# Mutating a minibinder against dUTP diphosphatase

The target was dUTP diphosphatase, the enzyme that hydrolyzes dUTP to dUMP and pyrophosphate.

Target sequence: MTKVLKLHADAVIPAIANPGDAGLDLTAIEPVVIKPGCQANIRTGLAFGLPEGTVGLIWPRSKLAAKYGLDVMAGVVDQGYTGEVMVNLINHSDRTIELFKGDKVAQMLIQPVYSSMFDLEVVDSLEETQRGTSGINDTEMRLRN

Starting binder, 66 residues: DVEEFRELWEEDPEEAVAYARQMKAEDPEYEPYVDLYDENGKRYAEVSLEEDGNVVVQWEPKELDR

Backbone model:
């Protein structure tokens, strides 16, 4: 179960996504102005208790990215982080963008992760595979996932 | 409607945002868009209400502020 805590009276509890929708909307509790090439750290007024074995991933909303040139910086919310979730947006457009209290400024996915995958063994070399570095494999296939 | 949104915006932008969101909740096709002009008739900003209820202002490029 994901737990959510309001840290501010103006915080908006995210709606539960419909089946097929990926993220929880993160809503600004105050207005923000972002000049071209600049970034801003936007308060949500929310803290999350993420389920064991998960991470929060903050992603752009498509309209803000595609129409207004706003992208998300620094989007990892560790399971143990119980402070206020902040949304950092950078403005890649040539116009100053103003957003208002109550605007949905990003979305957050809650992603399962396997903690045992972080048990690293440091090695001096990797064994060559049959596919190795022969150059036959599609690079996109290796990057997808 | 659009003219009411413009009049509210010129008086109090926060009140205009609240009005627009209420109207959008009652009518999903309500999508006002307002250009703002200075005293010389030059556009300095665009205000949009998006389908998700967001209100966004895009300011026209100006000389660099320091």
């Amino acid at each position: 179960m994901t737990k959510v805590l309001k840290l501010h009276a103006d915080a908006v509890i995210p709606a539960i996504a419909n089946p097929g929708d990926a993220g929880l909307d993160l809503t600004a509790i105050e207005p923000v102005v972002i000049k071209p090439g600049c970034q801003a750290n936007i308060r949500t007024g929310l803290a999350f208790g993420l389920p064991e074995g998960t991470v929060g991933l903050i992603w752009p909303r498509s309209k803000l990215a595609a129409k207004y040139g706003l992208d998300v910086m620094a989007g990892v919310v560790d399971q143990g982080y119980t402070g206020e979730v902040m949304v950092n947006l950078i403005n890649h457009s040539d116009r100053t963008i103003e957003l208002f209290k109550g605007d949905k400024v990003a979305q957050m996915l809650i992603q399962p992760v396997y903690s045992s995958m972080f048990d690293l063994e440091v090695v001096d070399s990797l064994e060559e595979t049959q596919r190795g570095t022969s150059g036959i494999n599609d690079t996109e296939m290796r990057l997808r996932n | 409607d659009v003219e009411e949104f413009r009049e509210l915006w010129e008086e109090d932008p926060e009140e205009a945002v609240a009005y627009a969101r209420q109207m959008k909740a009652e009518d999903p096709e309500y999508e006002p868009y307002v250009d703002l002009y200075d005293e010389n008739g030059k556009r300095y900003a665009e205000v949009s209400l998006e389908e998700d209820g967001n209100v966004v202002v895009q300011w026209e490029p100006k000389e660099l502020d320091r």

The site centered on a target strand, Ile97 to Leu99, flanked by loops bearing Arg95 and Thr96 on one side and Phe100 to Lys104 on the other. Nearby lay Arg61 and the helical residues Lys63, Leu64, Lys67 and Tyr68. The binder's third strand ran along this site, pairing its backbone with target Thr96, Glu98 and Asp103.

All structures and effects on binding described here were computed, not measured. Each round was built on, and compared with, the best design so far, called the parent sequence.

## Round 1: p.Val56Ile

Against the parent sequence, p.Val56Ile was predicted to tie on binding. Binder Val56, in the third strand, packed against target Tyr68 and Leu99. Isoleucine, also β-branched and suited to strands, reached the same residues despite its extra carbon. The mutation was not kept.

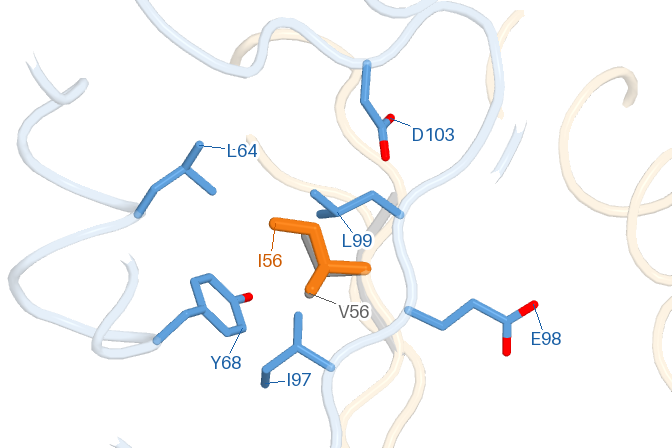
Binder p.Val56Ile (old side chain gray, new orange) near target Leu64, Tyr68 and Leu99 (blue). Here and below, any dashes link polar atoms that lie close in one sampled model; the description keeps to bonds found in a majority of the models.

## Round 2: p.Trp59Tyr

When the p.Trp59Tyr variant was set against the parent sequence, its predicted binding was superior. At the end of the binder's third strand, tyrosine did what tryptophan had done: it paired backbones with target Thr96, packed against that residue and hydrogen-bonded to target Glu98. The smaller ring may have fitted more comfortably, but the contacts did not explain the gain. This variant became the parent sequence.

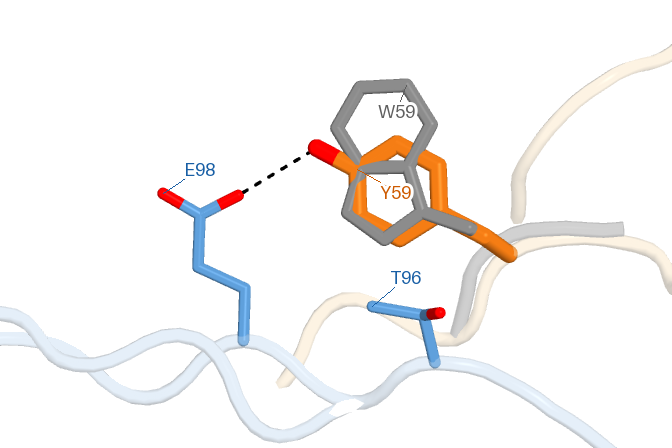
Binder p.Trp59Tyr with target Thr96 and Glu98.

## Round 3: p.Val56Ile

With p.Val56Ile in place, now alongside Tyr59, the binder was expected to bind about as well as the parent sequence. Isoleucine again reproduced valine's packing against target Tyr68 and Leu99, and valine was retained.

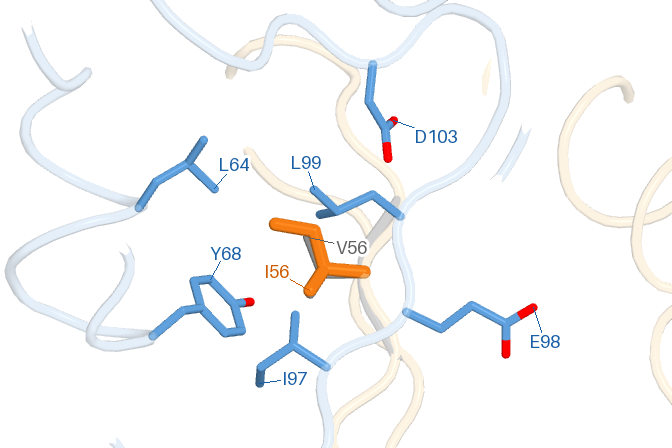
Binder p.Val56Ile with target Tyr68, Ile97 and Leu99.

## Round 4: p.Trp9Met/p.Glu10Met/p.Asn54Ile

The computed effect of p.Trp9Met/p.Glu10Met/p.Asn54Ile was to weaken binding greatly. In the binder's first helix, Met9 lost tryptophan's packing on target Phe100, while position 10 had no stable contact before or after. In the third strand, Ile54 packed against target Arg61, Asp103 and Lys104, but could not replace asparagine's hydrogen bond to the Lys104 backbone. Binder Arg21 also lost its hold on target Lys101, Gly102 and Asp103. Disruption around this polar loop was a plausible cause, and the variant was discarded.

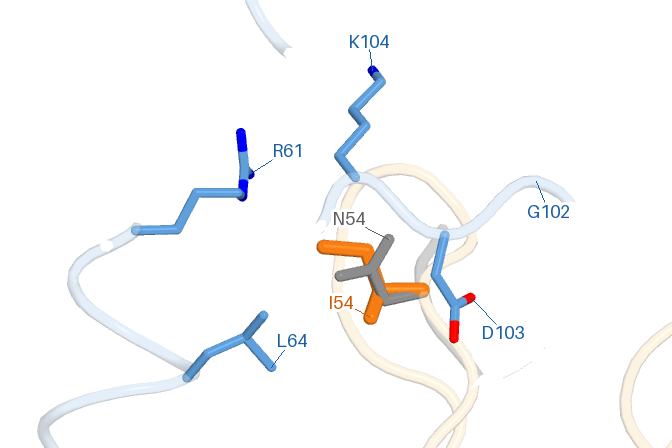
Binder p.Asn54Ile with target Arg61, Asp103 and Lys104.

## Round 5: p.Asn54His

On this prediction, p.Asn54His made binding much weaker. Histidine kept the hydrogen bond to the target Lys104 backbone, but packed against Leu64 and Asp103 instead of Asp103 and Lys104. Binder Val57 stopped packing on target Glu98, although binder Ser48 gained a hydrogen bond to target Tyr68. Hydrogen bonding alone was therefore not enough at position 54, where asparagine's compact shape probably mattered too. Asn54 stayed.

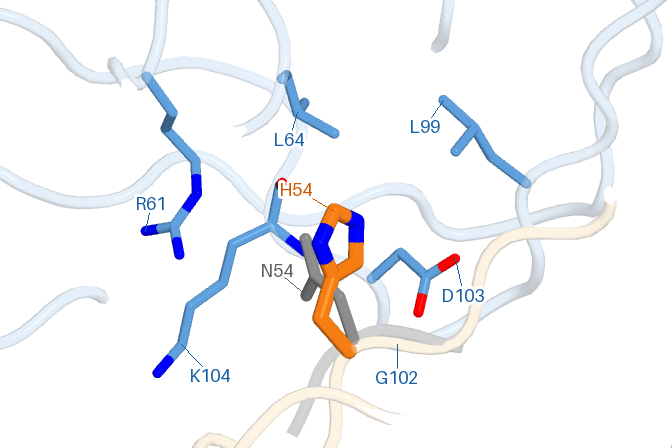
Binder p.Asn54His with target Leu64, Asp103 and Lys104.

## Round 6: p.Arg21His/p.Ser48Asp/p.Glu50Lys

Carrying p.Arg21His/p.Ser48Asp/p.Glu50Lys, the binder was predicted to attach far less firmly. Arg21, in the binder's second helix, had hydrogen-bonded to the target Lys101 backbone, packed on Gly102 and formed a salt bridge with Asp103. The shorter histidine only grazed Lys101.

In the second strand, Glu50 had formed salt bridges with target Lys63 and Lys67 and a hydrogen bond with Tyr68. Lysine gave these up and brought positive charge to an already positive patch. Binder Asp48 picked up Lys67 and Tyr68, apparently without making up the losses, and the variant was dropped.

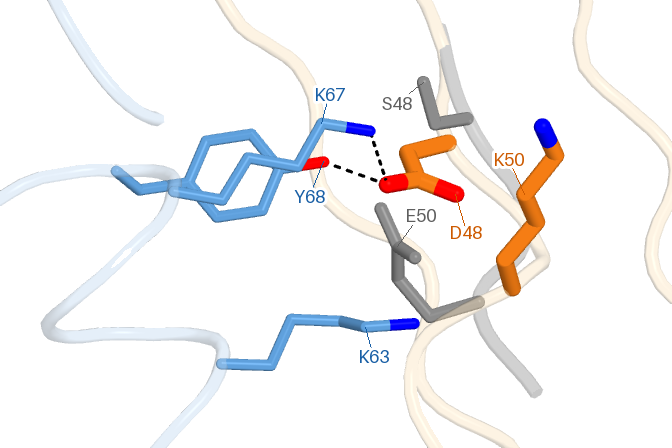
Binder p.Ser48Asp/p.Glu50Lys with target Lys63, Lys67 and Tyr68.

## Round 7: p.Val17Ser/p.Asp52Leu/p.Tyr59Thr

Against the parent sequence, p.Val17Ser/p.Asp52Leu/p.Tyr59Thr likely lost heavily on predicted binding. The variant could not be placed reliably on the target, so its contacts were unknown. The mutations removed a helical valine that packed on target Phe100, a loop carboxylate paired with target Arg61, and the ring lying against target Thr96. Any of these losses could have contributed, and none of the mutations was kept.

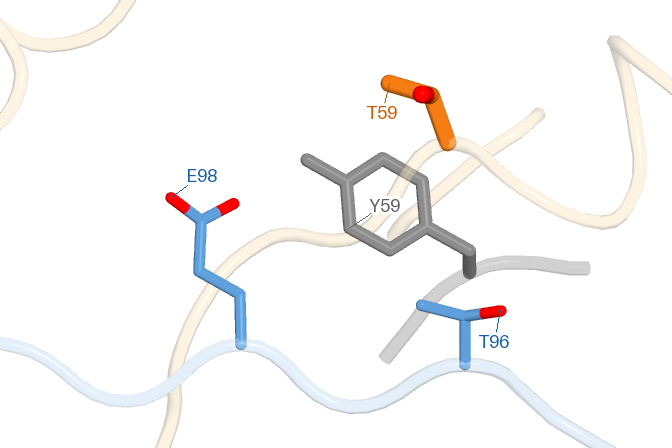
Binder p.Tyr59Thr, laid onto the parent sequence's pose, with target Thr96 and Glu98.

## Round 8: p.Tyr59Phe

The p.Tyr59Phe variant was indistinguishable from the parent sequence in computed binding. Phenylalanine kept the backbone pairing and packing with target Thr96 but, lacking a hydroxyl, lost the hydrogen bond to Glu98. That bond thus appeared dispensable, and the advantage over tryptophan more likely lay in ring size or shape. Tyr59 was retained.

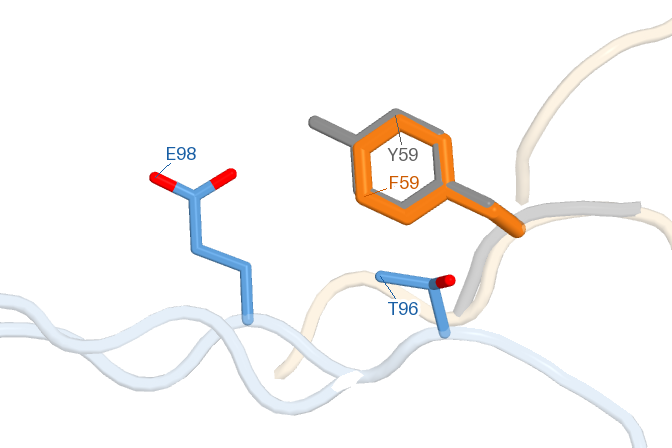
Binder p.Tyr59Phe with target Thr96 and Glu98.

## Round 9: p.Pro13Trp/p.Val17Ile/p.Val56Gln

With p.Pro13Trp/p.Val17Ile/p.Val56Gln in place, the modelled binder plausibly bound worse. In its second helix, Trp13 packed on target Pro31 and Phe100, where proline had only brushed Phe100, and Ile17 preserved valine's contact. Gln56 kept the neighbors of Val56, reached target Leu64 and hydrogen-bonded to Tyr68, while binder Glu50 stopped packing on target Lys63. The added contacts did not explain the decline, though burying a polar amide among hydrophobic residues may have been costly. The parent sequence stood.

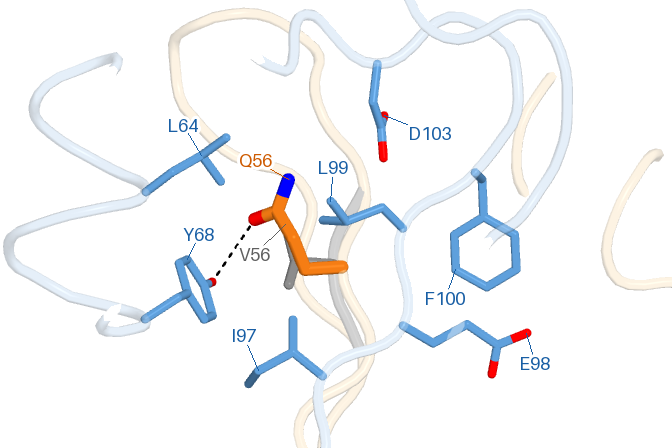
Binder p.Val56Gln with target Leu64, Tyr68 and Leu99.

## Round 10: p.Trp9Phe/p.Glu50Ser/p.Glu60Lys

The predicted effect of p.Trp9Phe/p.Glu50Ser/p.Glu60Lys was to weaken binding. Binder Phe9 still packed on target Phe100. However, the short, neutral Ser50 lost all of glutamate's contacts with target Lys63, Lys67 and Tyr68, and Lys60, in the loop after the third strand, lost the salt bridge to target Arg95. Removing acids from a basic surface was the likely cost, and the variant was set aside.

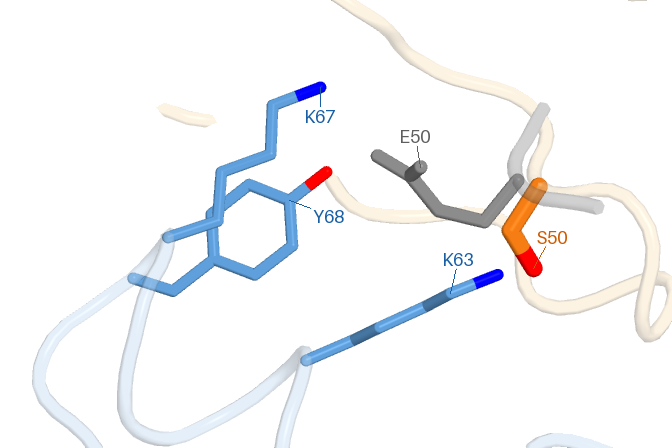
Binder p.Glu50Ser with target Lys63, Lys67 and Tyr68.

## Round 11: p.Pro32Ala/p.Val56Ile/p.Gln58Met

On this prediction, p.Pro32Ala/p.Val56Ile/p.Gln58Met made binding stronger. Binder position 32, in the first strand, had no stable target contact as either residue. Ile56 packed as valine had, and Met58 took over glutamine's packing against target Tyr68, Arg95 and Ile97. Binder Val55 lost its packing on target Phe100.

Methionine's flexible, nonpolar chain may have suited the tyrosine and isoleucine better than an amide did. Ile56 alone had made no clear difference, but the effects of Met58 and Ala32 were never separated. All three mutations entered the parent sequence.

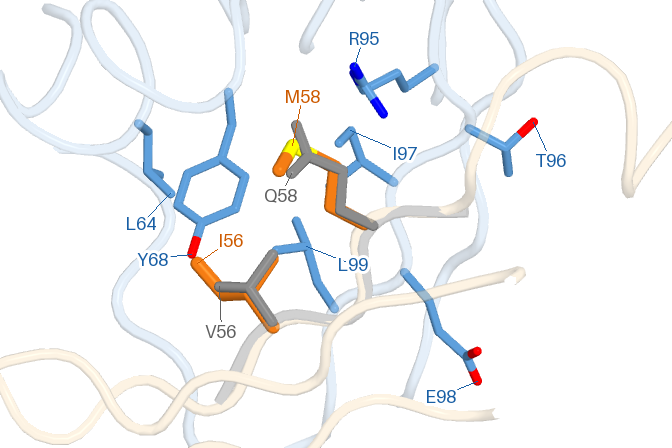
Binder p.Val56Ile/p.Gln58Met with target Tyr68, Arg95, Ile97 and Leu99.

## Round 12: p.Glu51Leu/p.Glu60Arg/p.Leu64Phe

Carrying p.Glu51Leu/p.Glu60Arg/p.Leu64Phe, the binder was expected to attach with about equal firmness. All three positions lay in binder loops. Leu51 gave up a salt bridge to target Lys63, Arg60 replaced the bridge to target Arg95 with a nearby like charge, and binder position 64 remained without a stable contact. These two bridges therefore seemed to contribute little, which pointed to Glu50 as the more important loss in round 10. The parent sequence was unchanged.

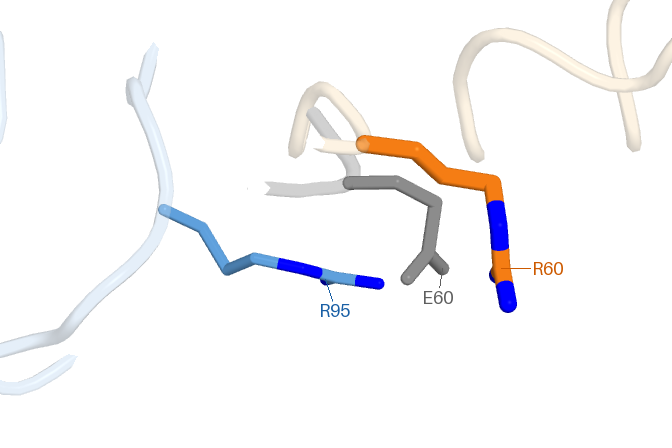
Binder p.Glu60Arg with target Arg95.

## Round 13: p.Val55Leu/p.Ile56Gln/p.Val57His

Against the parent sequence, p.Val55Leu/p.Ile56Gln/p.Val57His was predicted to lose badly on binding, and no dependable bound structure emerged. In the parent sequence, binder Val55 and Val57 made backbone hydrogen bonds to target Asp103 and Glu98, Val57 packed on Glu98 and Phe100, and Ile56 lay against Tyr68 and Leu99. Replacing three consecutive β-branched residues, two with polar ones, may have undermined both the strand and its packing. The variant was rejected.

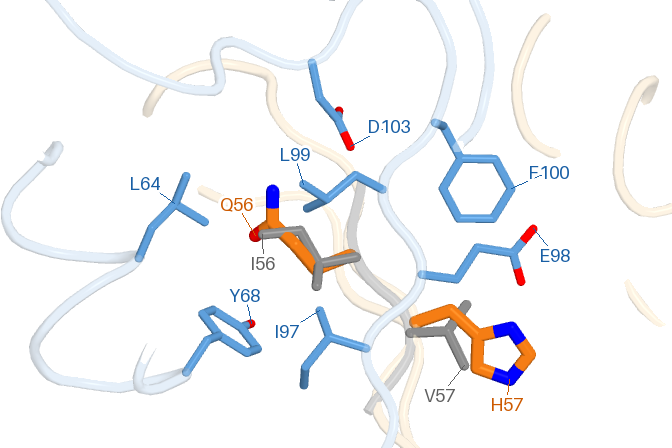
Binder p.Ile56Gln/p.Val57His with target Tyr68, Glu98, Leu99 and Phe100.

## Round 14: p.Glu50Leu/p.Glu60Arg/p.Pro61Phe

The p.Glu50Leu/p.Glu60Arg/p.Pro61Phe variant proved inferior to the parent sequence in computed binding. Binder Leu50 made no salt bridges and only skimmed target Lys63 and Tyr68. In the binder's terminal loop, Arg60 and Phe61 made only glancing contact with target Arg95, losing a salt bridge and proline's packing. Since Arg60 had been tolerated in round 12, the loss of Glu50 or Pro61 was the likelier cause. The mutations were not kept.

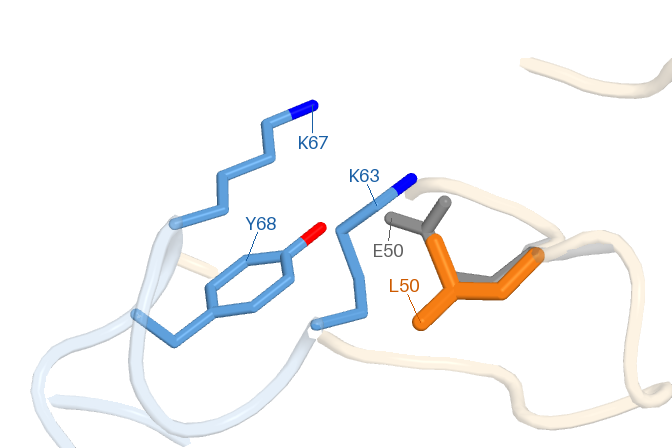
Binder p.Glu50Leu with target Lys63, Lys67 and Tyr68.

## Round 15: p.Arg21Lys/p.Glu46Pro/p.Tyr59Glu

With p.Arg21Lys/p.Glu46Pro/p.Tyr59Glu in place, the binder was expected to bind far worse. Binder Lys21 kept the salt bridge to target Asp103, while its backbone hydrogen-bond partner shifted from Lys101 to Gly102. Pro46 lost the bridge that Glu46 by then made with target Lys67 and, lacking an amide hydrogen, may have distorted the binder's second strand. Glu59 still paired with target Thr96, but lost the hydrogen bond to Glu98 and placed a like charge near it. The latter two mutations looked the more disruptive, though none was isolated. The variant was discarded.

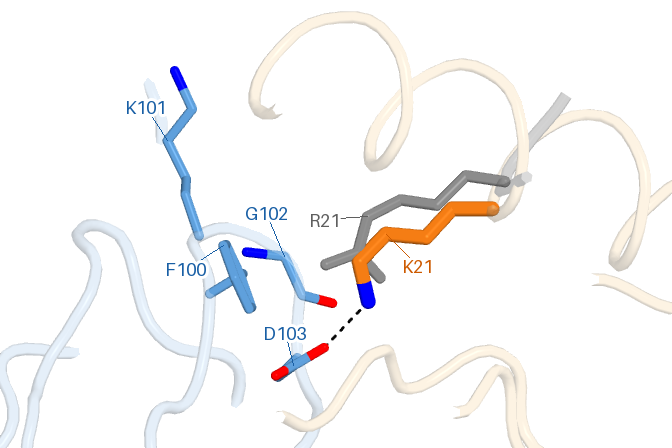
Binder p.Arg21Lys with target Lys101, Gly102 and Asp103.

## Round 16: p.Trp9Met/p.Tyr33Gln/p.Gly53Ala

The computed effect of p.Trp9Met/p.Tyr33Gln/p.Gly53Ala was to strengthen binding. Binder Met9 only grazed target Phe100, but binder Pro13 and Val55 now packed against that ring. Gln33, in the first strand, newly brushed target Lys67, and Ala53 touched target Asp103 as lightly as glycine had.

Removing tryptophan may have let Phe100 settle among smaller side chains, and alanine may have stiffened the start of the third strand, but no single mutation could be credited. The result also suggested that Met9 was not the main problem in round 4. This variant became the parent sequence.

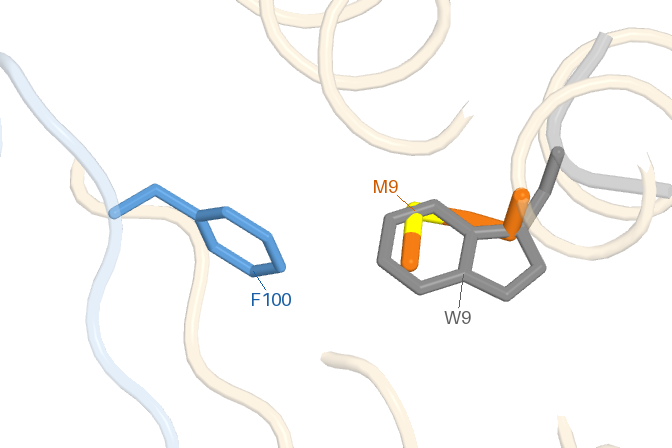
Binder p.Trp9Met with target Phe100.

## Round 17: p.Glu60Asp

On this prediction, p.Glu60Asp left binding essentially unchanged. Although shorter, aspartate preserved the salt bridge to target Arg95, consistent with a tolerant loop position. Glu60 was retained.

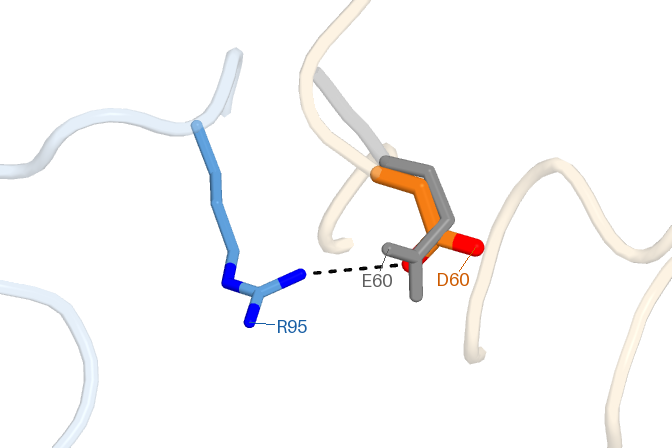
Binder p.Glu60Asp with target Arg95.

## The final design

The best design came from round 16 and carried p.Trp9Met/p.Pro32Ala/p.Tyr33Gln/p.Gly53Ala/p.Val56Ile/p.Gln58Met/p.Trp59Tyr. Its predicted binding was far better than that of the starting binder, and its interface was modelled with confidence.

Final sequence: DVEEFRELMEEDPEEAVAYARQMKAEDPEYEAQVDLYDENGKRYAEVSLEEDANVIVMYEPKELDR

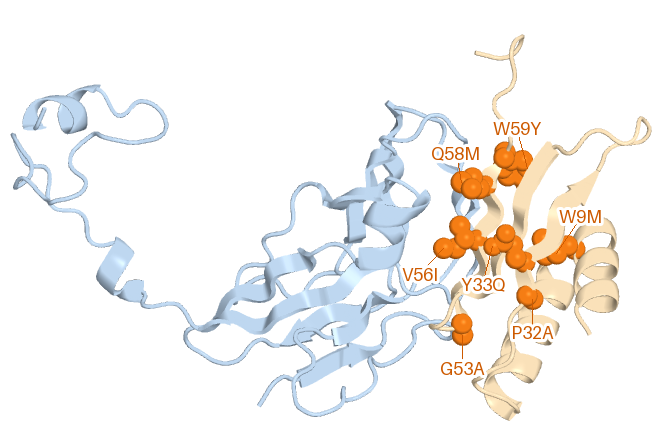
The final complex, with the target pale blue, the binder pale orange and the side chains that differ from the start as orange spheres.

## What the target wants from a binder

The predictions favored an interface built on the binder's third strand, paired with target Thr96, Glu98 and Asp103. The best design had valines at binder positions 55 and 57, which joined Pro13 and Val17 around target Phe100. Position 56 accepted valine or isoleucine against target Tyr68 and Leu99, with nonpolar Met58 alongside. At position 59, tyrosine was preferred to tryptophan, and phenylalanine served about as well.

Around this core, the predictions favored compact, polar Asn54 at the target Lys104 backbone, a long positive side chain such as Arg21 reaching target Asp103, and acidic Glu50 facing target Lys63, Lys67 and Tyr68. Binder Asp52 and Pro61 also held contacts, with target Arg61 and Arg95 respectively, whereas the acids at 51 and 60 appeared expendable.

The clearest single change to avoid was histidine at 54. On the evidence of combined mutations, the predictions also disfavored isoleucine at 54, losing the acid at 50, polar residues at 56 and 57, proline at 46 and giving up the aromatic ring at 59.